The target is a bacterial cytotoxin, or possibly one domain of it: MARRVSAYRFSNTFKKQYQGLPAEIKKSFRTKLALFLEDMDHPSLRIKKIQGTKNRWEGSVTMKYRFTFHVEGDLVVFRAIGTHDILLRESGK

The starting nanobody, numbered sequentially along its chain, is: DVQLVESGGGLVQPGGSLRLSCAASGFTSSIGSQGWFRQAPGKEREFIGAIDLELGFTFYAVSVKGRFTISRDNSKNTLYLQMNSLRPEDTAVYYCAAGVRLRGTDNVYKYWGQGTLVTVSS

All the complexes here are modelled, so structures and binding outcomes alike are predictions, not measurements.

## Mutant 1: G32L and R101K

G32L in CDR1 and R101K in CDR3 together make the modelled interaction stronger. The starting nanobody cannot be placed reliably on the toxin, whereas this one settles with Leu32 against target Arg9 and Lys101 against target Ala7 and Leu75. Either mutation could be responsible, and both carry forward as the baseline, the best design so far.

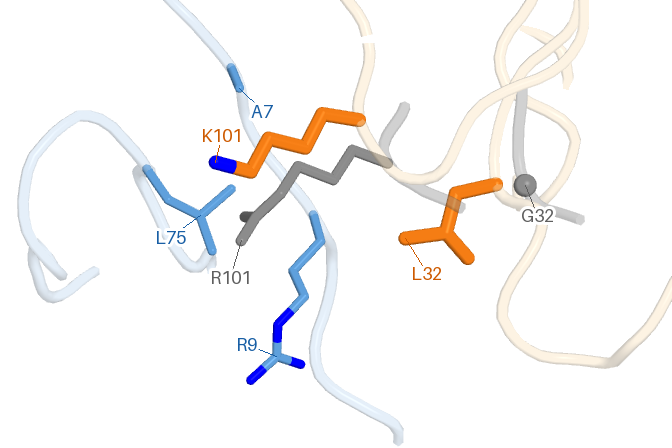
R101K and G32L beside target Ala7, Arg9 and Leu75, with old side chains in gray, new ones in orange and target residues in blue. Each close-up shows one of several predicted models, with close polar atoms joined by dashes; the discussion ignores those that don't recur across predictions.

## Mutant 2: G56D

G56D, in CDR2, comes out ahead in the prediction and joins the baseline. Neither glycine nor aspartate keeps a contact with the toxin, but the nanobody repositions. Its Phe47 gains target Ala34 and Leu37, and its Phe59 gains target Arg30. Meanwhile binder Glu54 and Phe57 leave target Phe10, and Phe57 also leaves target Phe29. The benefit looks indirect: replacing a flexible glycine may favor a loop shape that seats the aromatic rings on the target helix.

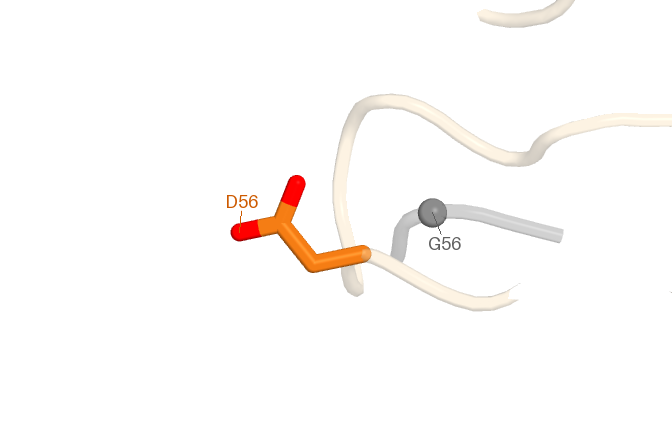
G56D, with no target residue near enough to draw.

## Mutant 3: L32D and D106W

Combining L32D with D106W gives a far poorer predicted binder. In the baseline, CDR3 Asp106 lies against target Arg9, forming a salt bridge and a backbone hydrogen bond. Tryptophan only grazes target Glu72 and Leu75, and in the altered pose binder Lys110 loses target Ser6 and Ala7. Binder position 32 has no lasting contact in either design, so the lost charge pair is the likelier cause, though it is not isolated here.

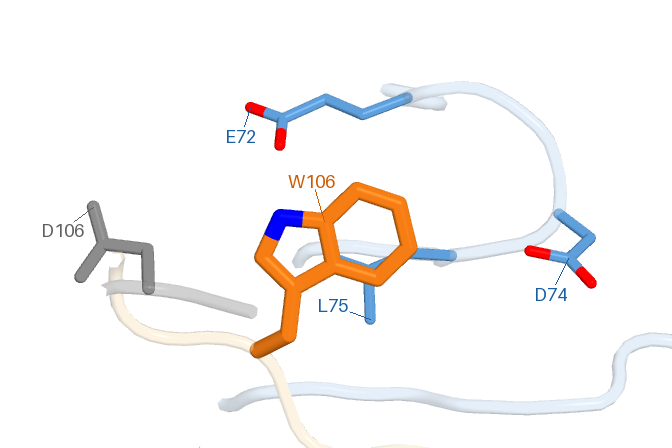
D106W near target Glu72, Asp74 and Leu75, with the old binder superposed on the new pose.

## Mutant 4: S33R and E54G

With S33R and E54G, the modelled interaction gets much weaker. Binder Ser33 only brushes target Tyr8, while arginine rests on it and hydrogen-bonds to its backbone. Glycine, however, removes the salt bridge from CDR2 Glu54 to target Lys15, and binder Phe47, Phe59 and Asp106 each lose an interaction. The new CDR1 contact apparently cannot offset all this.

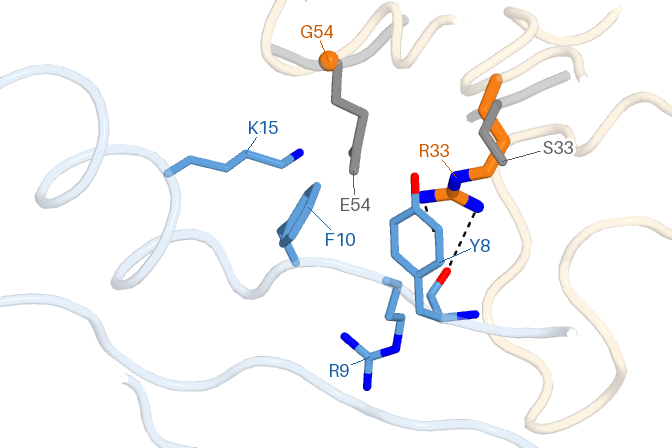
S33R and E54G with target Tyr8, Arg9, Phe10 and Lys15.

## Mutant 5: N107S

N107S, in CDR3, is computed to be strongly unfavorable. The asparagine has no persistent target contact and serine merely skims target Ser6 and Ala7, so direct contacts explain little. The neighbors do change: binder Val108 moves from target Arg9 to Ala7 and Tyr8, and binder Asp106 loses its backbone hydrogen bond to Arg9. Asn107 may help hold the loop in shape.

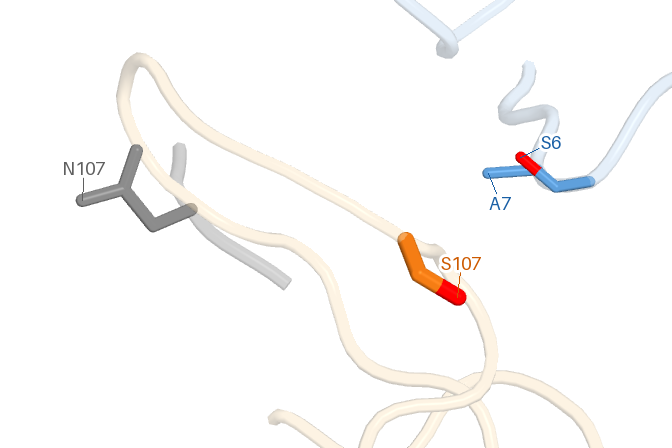
N107S by target Ser6 and Ala7, with the old binder overlaid on the new pose.

## Mutant 6: L32G and E54Q

L32G with E54Q falls far behind in the prediction. Binder Gln54 still hydrogen-bonds to target Lys15, but a neutral amide cannot form the salt bridge. The pose also moves, costing CDR3 contacts with target Arg9 and Ser6. Both replacements of Glu54 suggest that its charge matters, but each has a companion mutation, and here Gly32, though away from the target, could loosen CDR1.

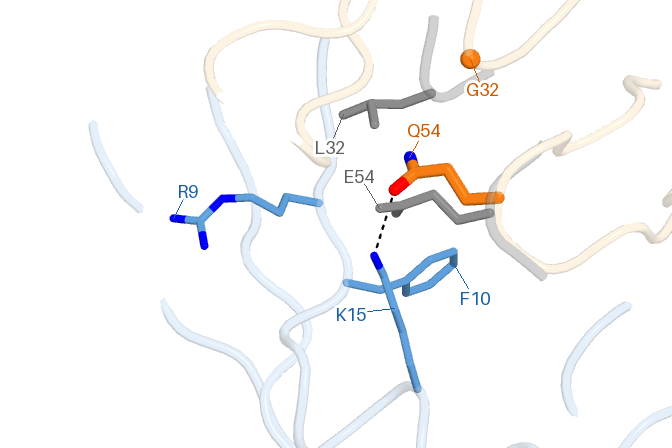
E54Q and L32G with target Arg9, Phe10 and Lys15.

## Mutant 7: F57A

F57A sharply weakens the modelled interaction. In the baseline this CDR2 ring sits against target Tyr18, Arg30 and Leu33; with alanine, no dependable pose emerges. A methyl group is presumably too small to cover that surface.

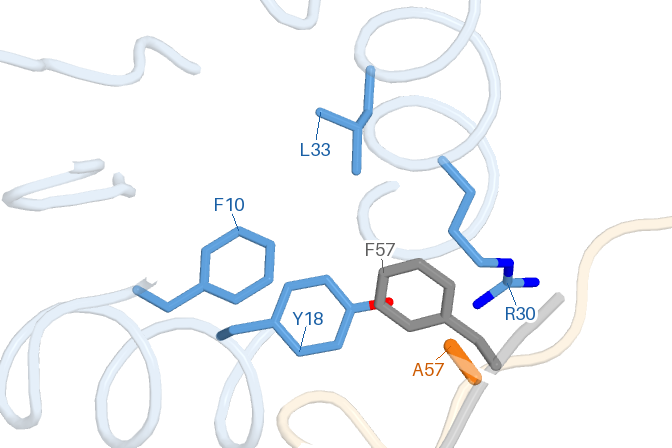
F57A among target Phe10, Tyr18, Arg30 and Leu33.

## Mutant 8: F59L

The F59L mutant is a much poorer predicted binder. Phe59 in CDR2 spans target Tyr8, Arg30, Leu33, Ala34 and Leu37, of which leucine retains only Arg30 and Leu33. The nanobody shifts, and its Phe47 comes off target Ala34. Hydrophobicity alone seems insufficient: the broad, flat ring reaches from the target's helix to its strand.

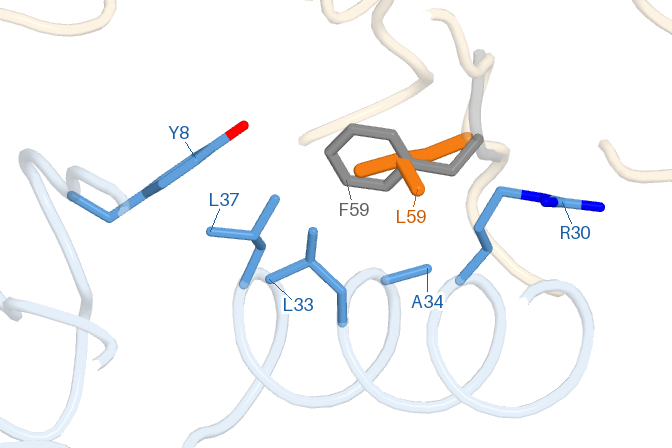
F59L with target Tyr8, Arg30, Leu33, Ala34 and Leu37.

## Mutant 9: D106K

For D106K, the computed effect is highly unfavorable. The binder aspartate that pairs with target Arg9 becomes a positive residue, and the complex is no longer placed with confidence. This lone mutation shows that the position matters in the model, probably because attraction to Arg9 turns into repulsion.

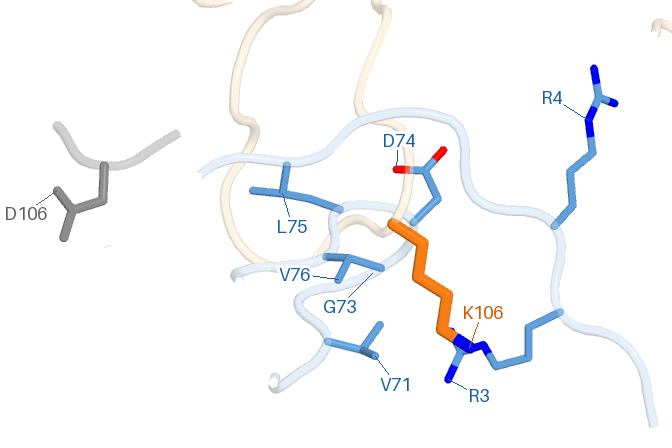
D106K laid onto the earlier design's pose, near target residues including Arg3, Arg4, Asp74 and Leu75.

## Mutant 10: F57D and K110L

F57D plus K110L comes out behind in the prediction. Binder Asp57 hydrogen-bonds to target Tyr18 and still meets Arg30, but gives up Leu33. In CDR3, Leu110 trades lysine's packing against target Ser6 and Ala7 for Val5, Tyr8 and Leu37, plus a main-chain hydrogen bond with Ser6. In this rearranged complex, binder Phe59 loses target Tyr8, Ala34 and Leu37. The lost aromatic packing plausibly outweighs the gains, though the two mutations cannot be separated.

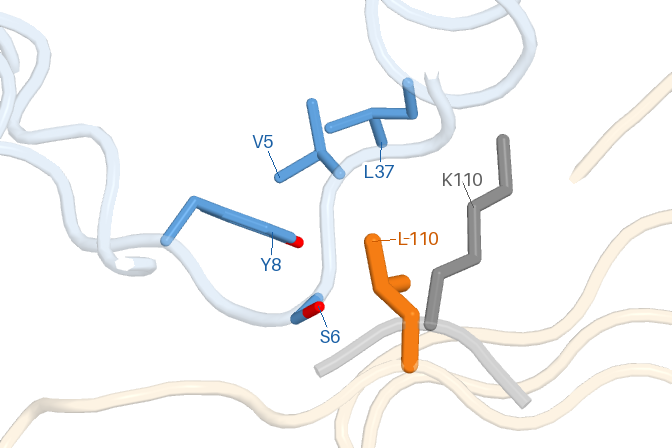
K110L with target Val5, Ser6, Tyr8 and Leu37, the old binder superposed on the new pose.

## Mutant 11: T58P

The modelled interaction becomes far weaker with T58P. Binder Thr58 hardly reaches target Arg30, yet the mutant has no convincing docking position. Proline restricts the backbone and removes an amide hydrogen, which could disturb the flanking Phe57 and Phe59.

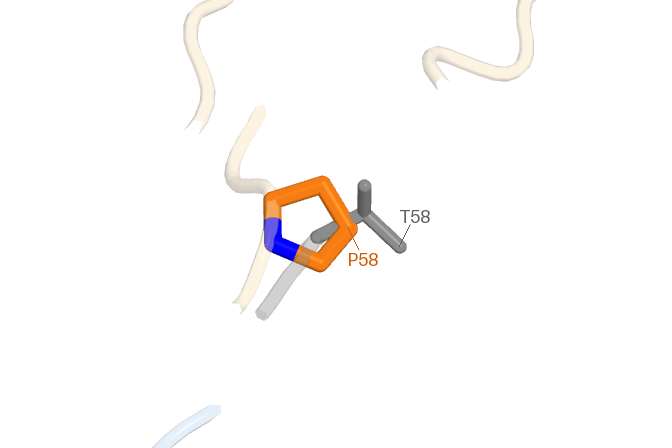
T58P, with no target residue within drawing range.

## Mutant 12: S33F and D52V

S33F and D52V yield a far poorer predicted binder. In the baseline, CDR2 Asp52 hydrogen-bonds to target Tyr8 and lies against Phe10, with binder Ser33 at the edge of that tyrosine. The mutant finds no reliable pose. Valine's side chain cannot make the hydrogen bond and phenylalanine may crowd the site; either could contribute.

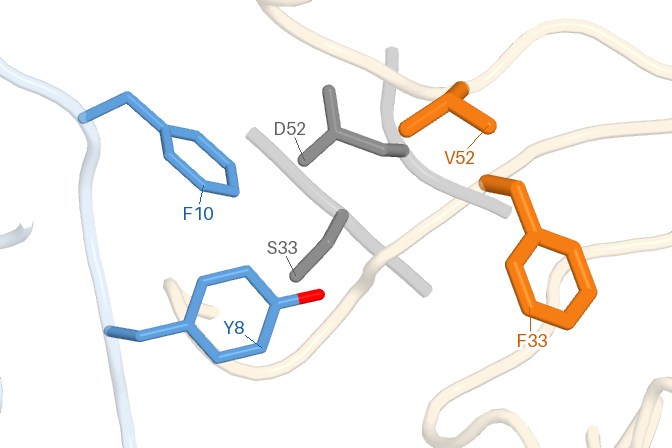
D52V and S33F beside target Tyr8 and Phe10.

## Mutant 13: T58Q

In the prediction, T58Q lands well behind the baseline, by a large margin. Glutamine, like threonine, only brushes target Arg30, so that contact offers no explanation. But the binder moves, pulling its Phe47 from target Ala34 and Leu37 and its Phe59 from Arg30. Taken with T58P, this suggests that the β-branched threonine supports the backbone presenting the CDR2 rings.

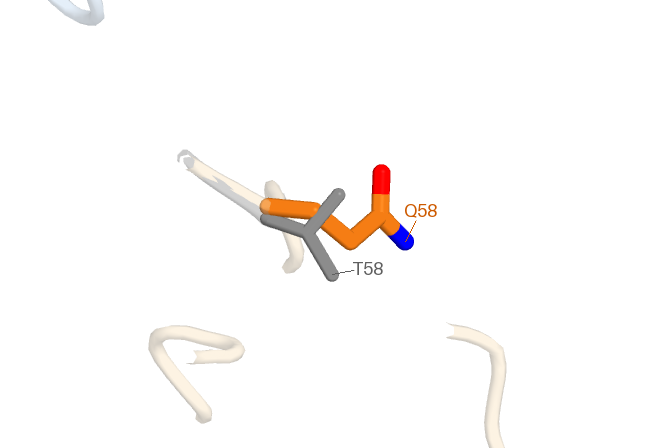
T58Q, with no target residue close enough to show.

## Mutant 14: S33N and D106S

S33N paired with D106S is computed to be very unfavorable. Binder Asn33 adds a hydrogen bond to target Tyr8, but binder Ser106 keeps none of aspartate's interactions with target Arg9. Binder Val108 also leaves Arg9, and binder Lys110 leaves target Ser6. This fits a need for the acid at 106, although a cost from Asn33 cannot be excluded.

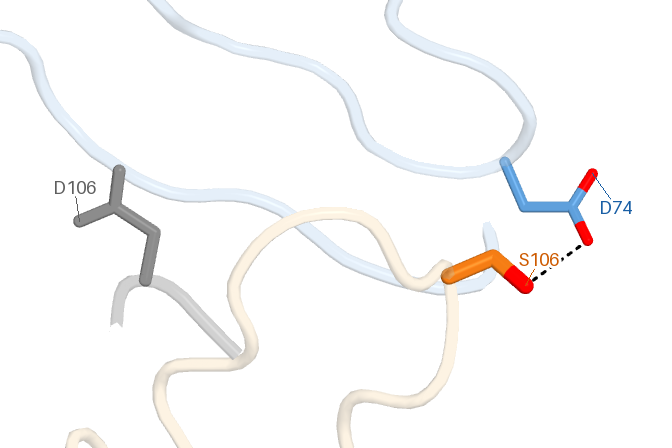
D106S near target Asp74, with the old binder overlaid on the new pose.

## Mutant 15: D52L

D52L leaves the modelled interaction much weaker. Without the binder aspartate that engages target Tyr8 and Phe10, the pose is again uncertain, this time with Ser33 unchanged. Leucine is roughly aspartate's shape but nonpolar, so the site probably needs a hydrogen-bond partner for the tyrosine.

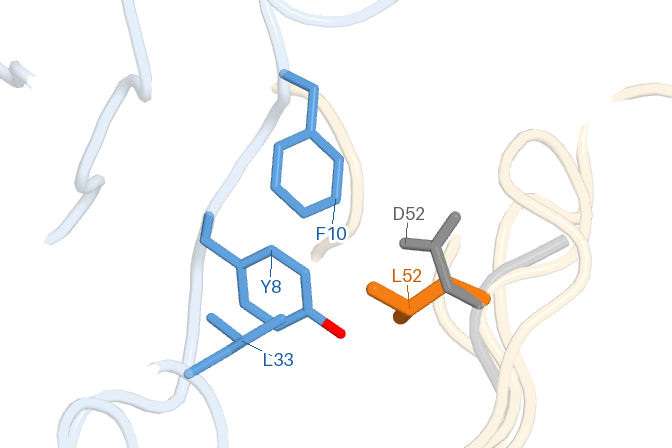
D52L with target Tyr8, Phe10 and Leu33.

## Mutant 16: R103P and V108Y

R103P and V108Y, both in CDR3, make a better predicted binder, and both are kept. Binder Val108 touches target Arg9 and Leu75, whereas tyrosine covers Ala7 and Leu75. Binder Phe57 regains target Phe10, while binder Asp106 loses its backbone hydrogen bond to Arg9, so that bond appears dispensable. Neither residue at 103 holds a target contact. Tyrosine may suit the nonpolar patch, or proline may stiffen the loop; the pair does not tell us which.

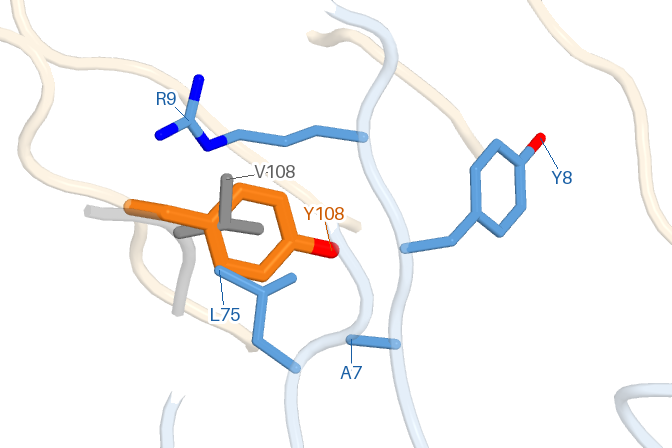
V108Y with target Ala7, Tyr8, Arg9 and Leu75.

## The resulting design

Mutant 16 is the best overall, carrying G32L, G56D, R101K, R103P and V108Y: DVQLVESGGGLVQPGGSLRLSCAASGFTSSILSQGWFRQAPGKEREFIGAIDLELDFTFYAVSVKGRFTISRDNSKNTLYLQMNSLRPEDTAVYYCAAGVKLPGTDNYYKYWGQGTLVTVSS

It is a far better predicted binder than the starting nanobody, with moderate confidence in the modelled interface.

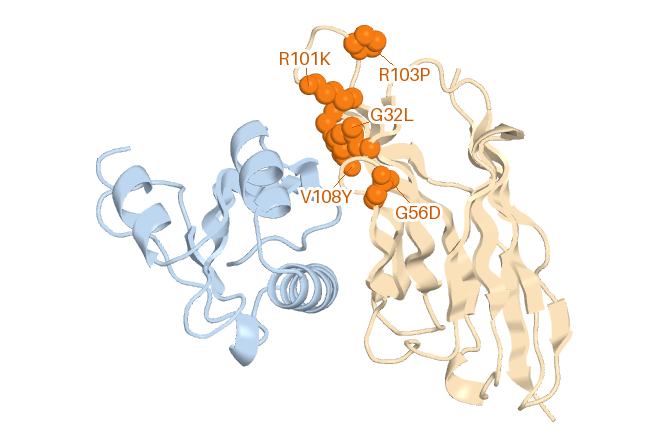
The whole final complex, with the target in pale blue, the binder in pale orange and side chains that differ from the start as orange spheres.

## What this target wants

The predictions favor aromatic rings along the target helix that carries Arg30 through Glu38. Binder Phe57 and Phe59 have the clearest support, since smaller side chains at either position weaken predicted binding. Framework Phe47 extends this surface over target Ala34, Leu37 and Glu38, and CDR2 Leu55 meets target Phe10, Lys15, Tyr18 and Gln19, although neither was mutated.

Around that core, the models favor acidic binder residues: Asp52 for target Tyr8, probably Glu54 for target Lys15, and Asp106, which pairs with target Arg9 in the earlier baseline but is not among the final design's main contacts. At the edges, binder Tyr108 covers target Ala7 and Leu75, and binder Lys110 meets target Ser6. The framework adds untested contacts, with Glu44 salt-bridging target Arg4, and Ala61 and Val62 meeting target Glu38.

The predictions argue against shrinking the CDR2 rings, neutralizing or reversing the loop acids, or assuming that binder Thr58 and Asn107 are free to change because they scarcely touch the toxin. An added hydrogen bond does not rescue any mutant that gives up aromatic packing or a salt bridge.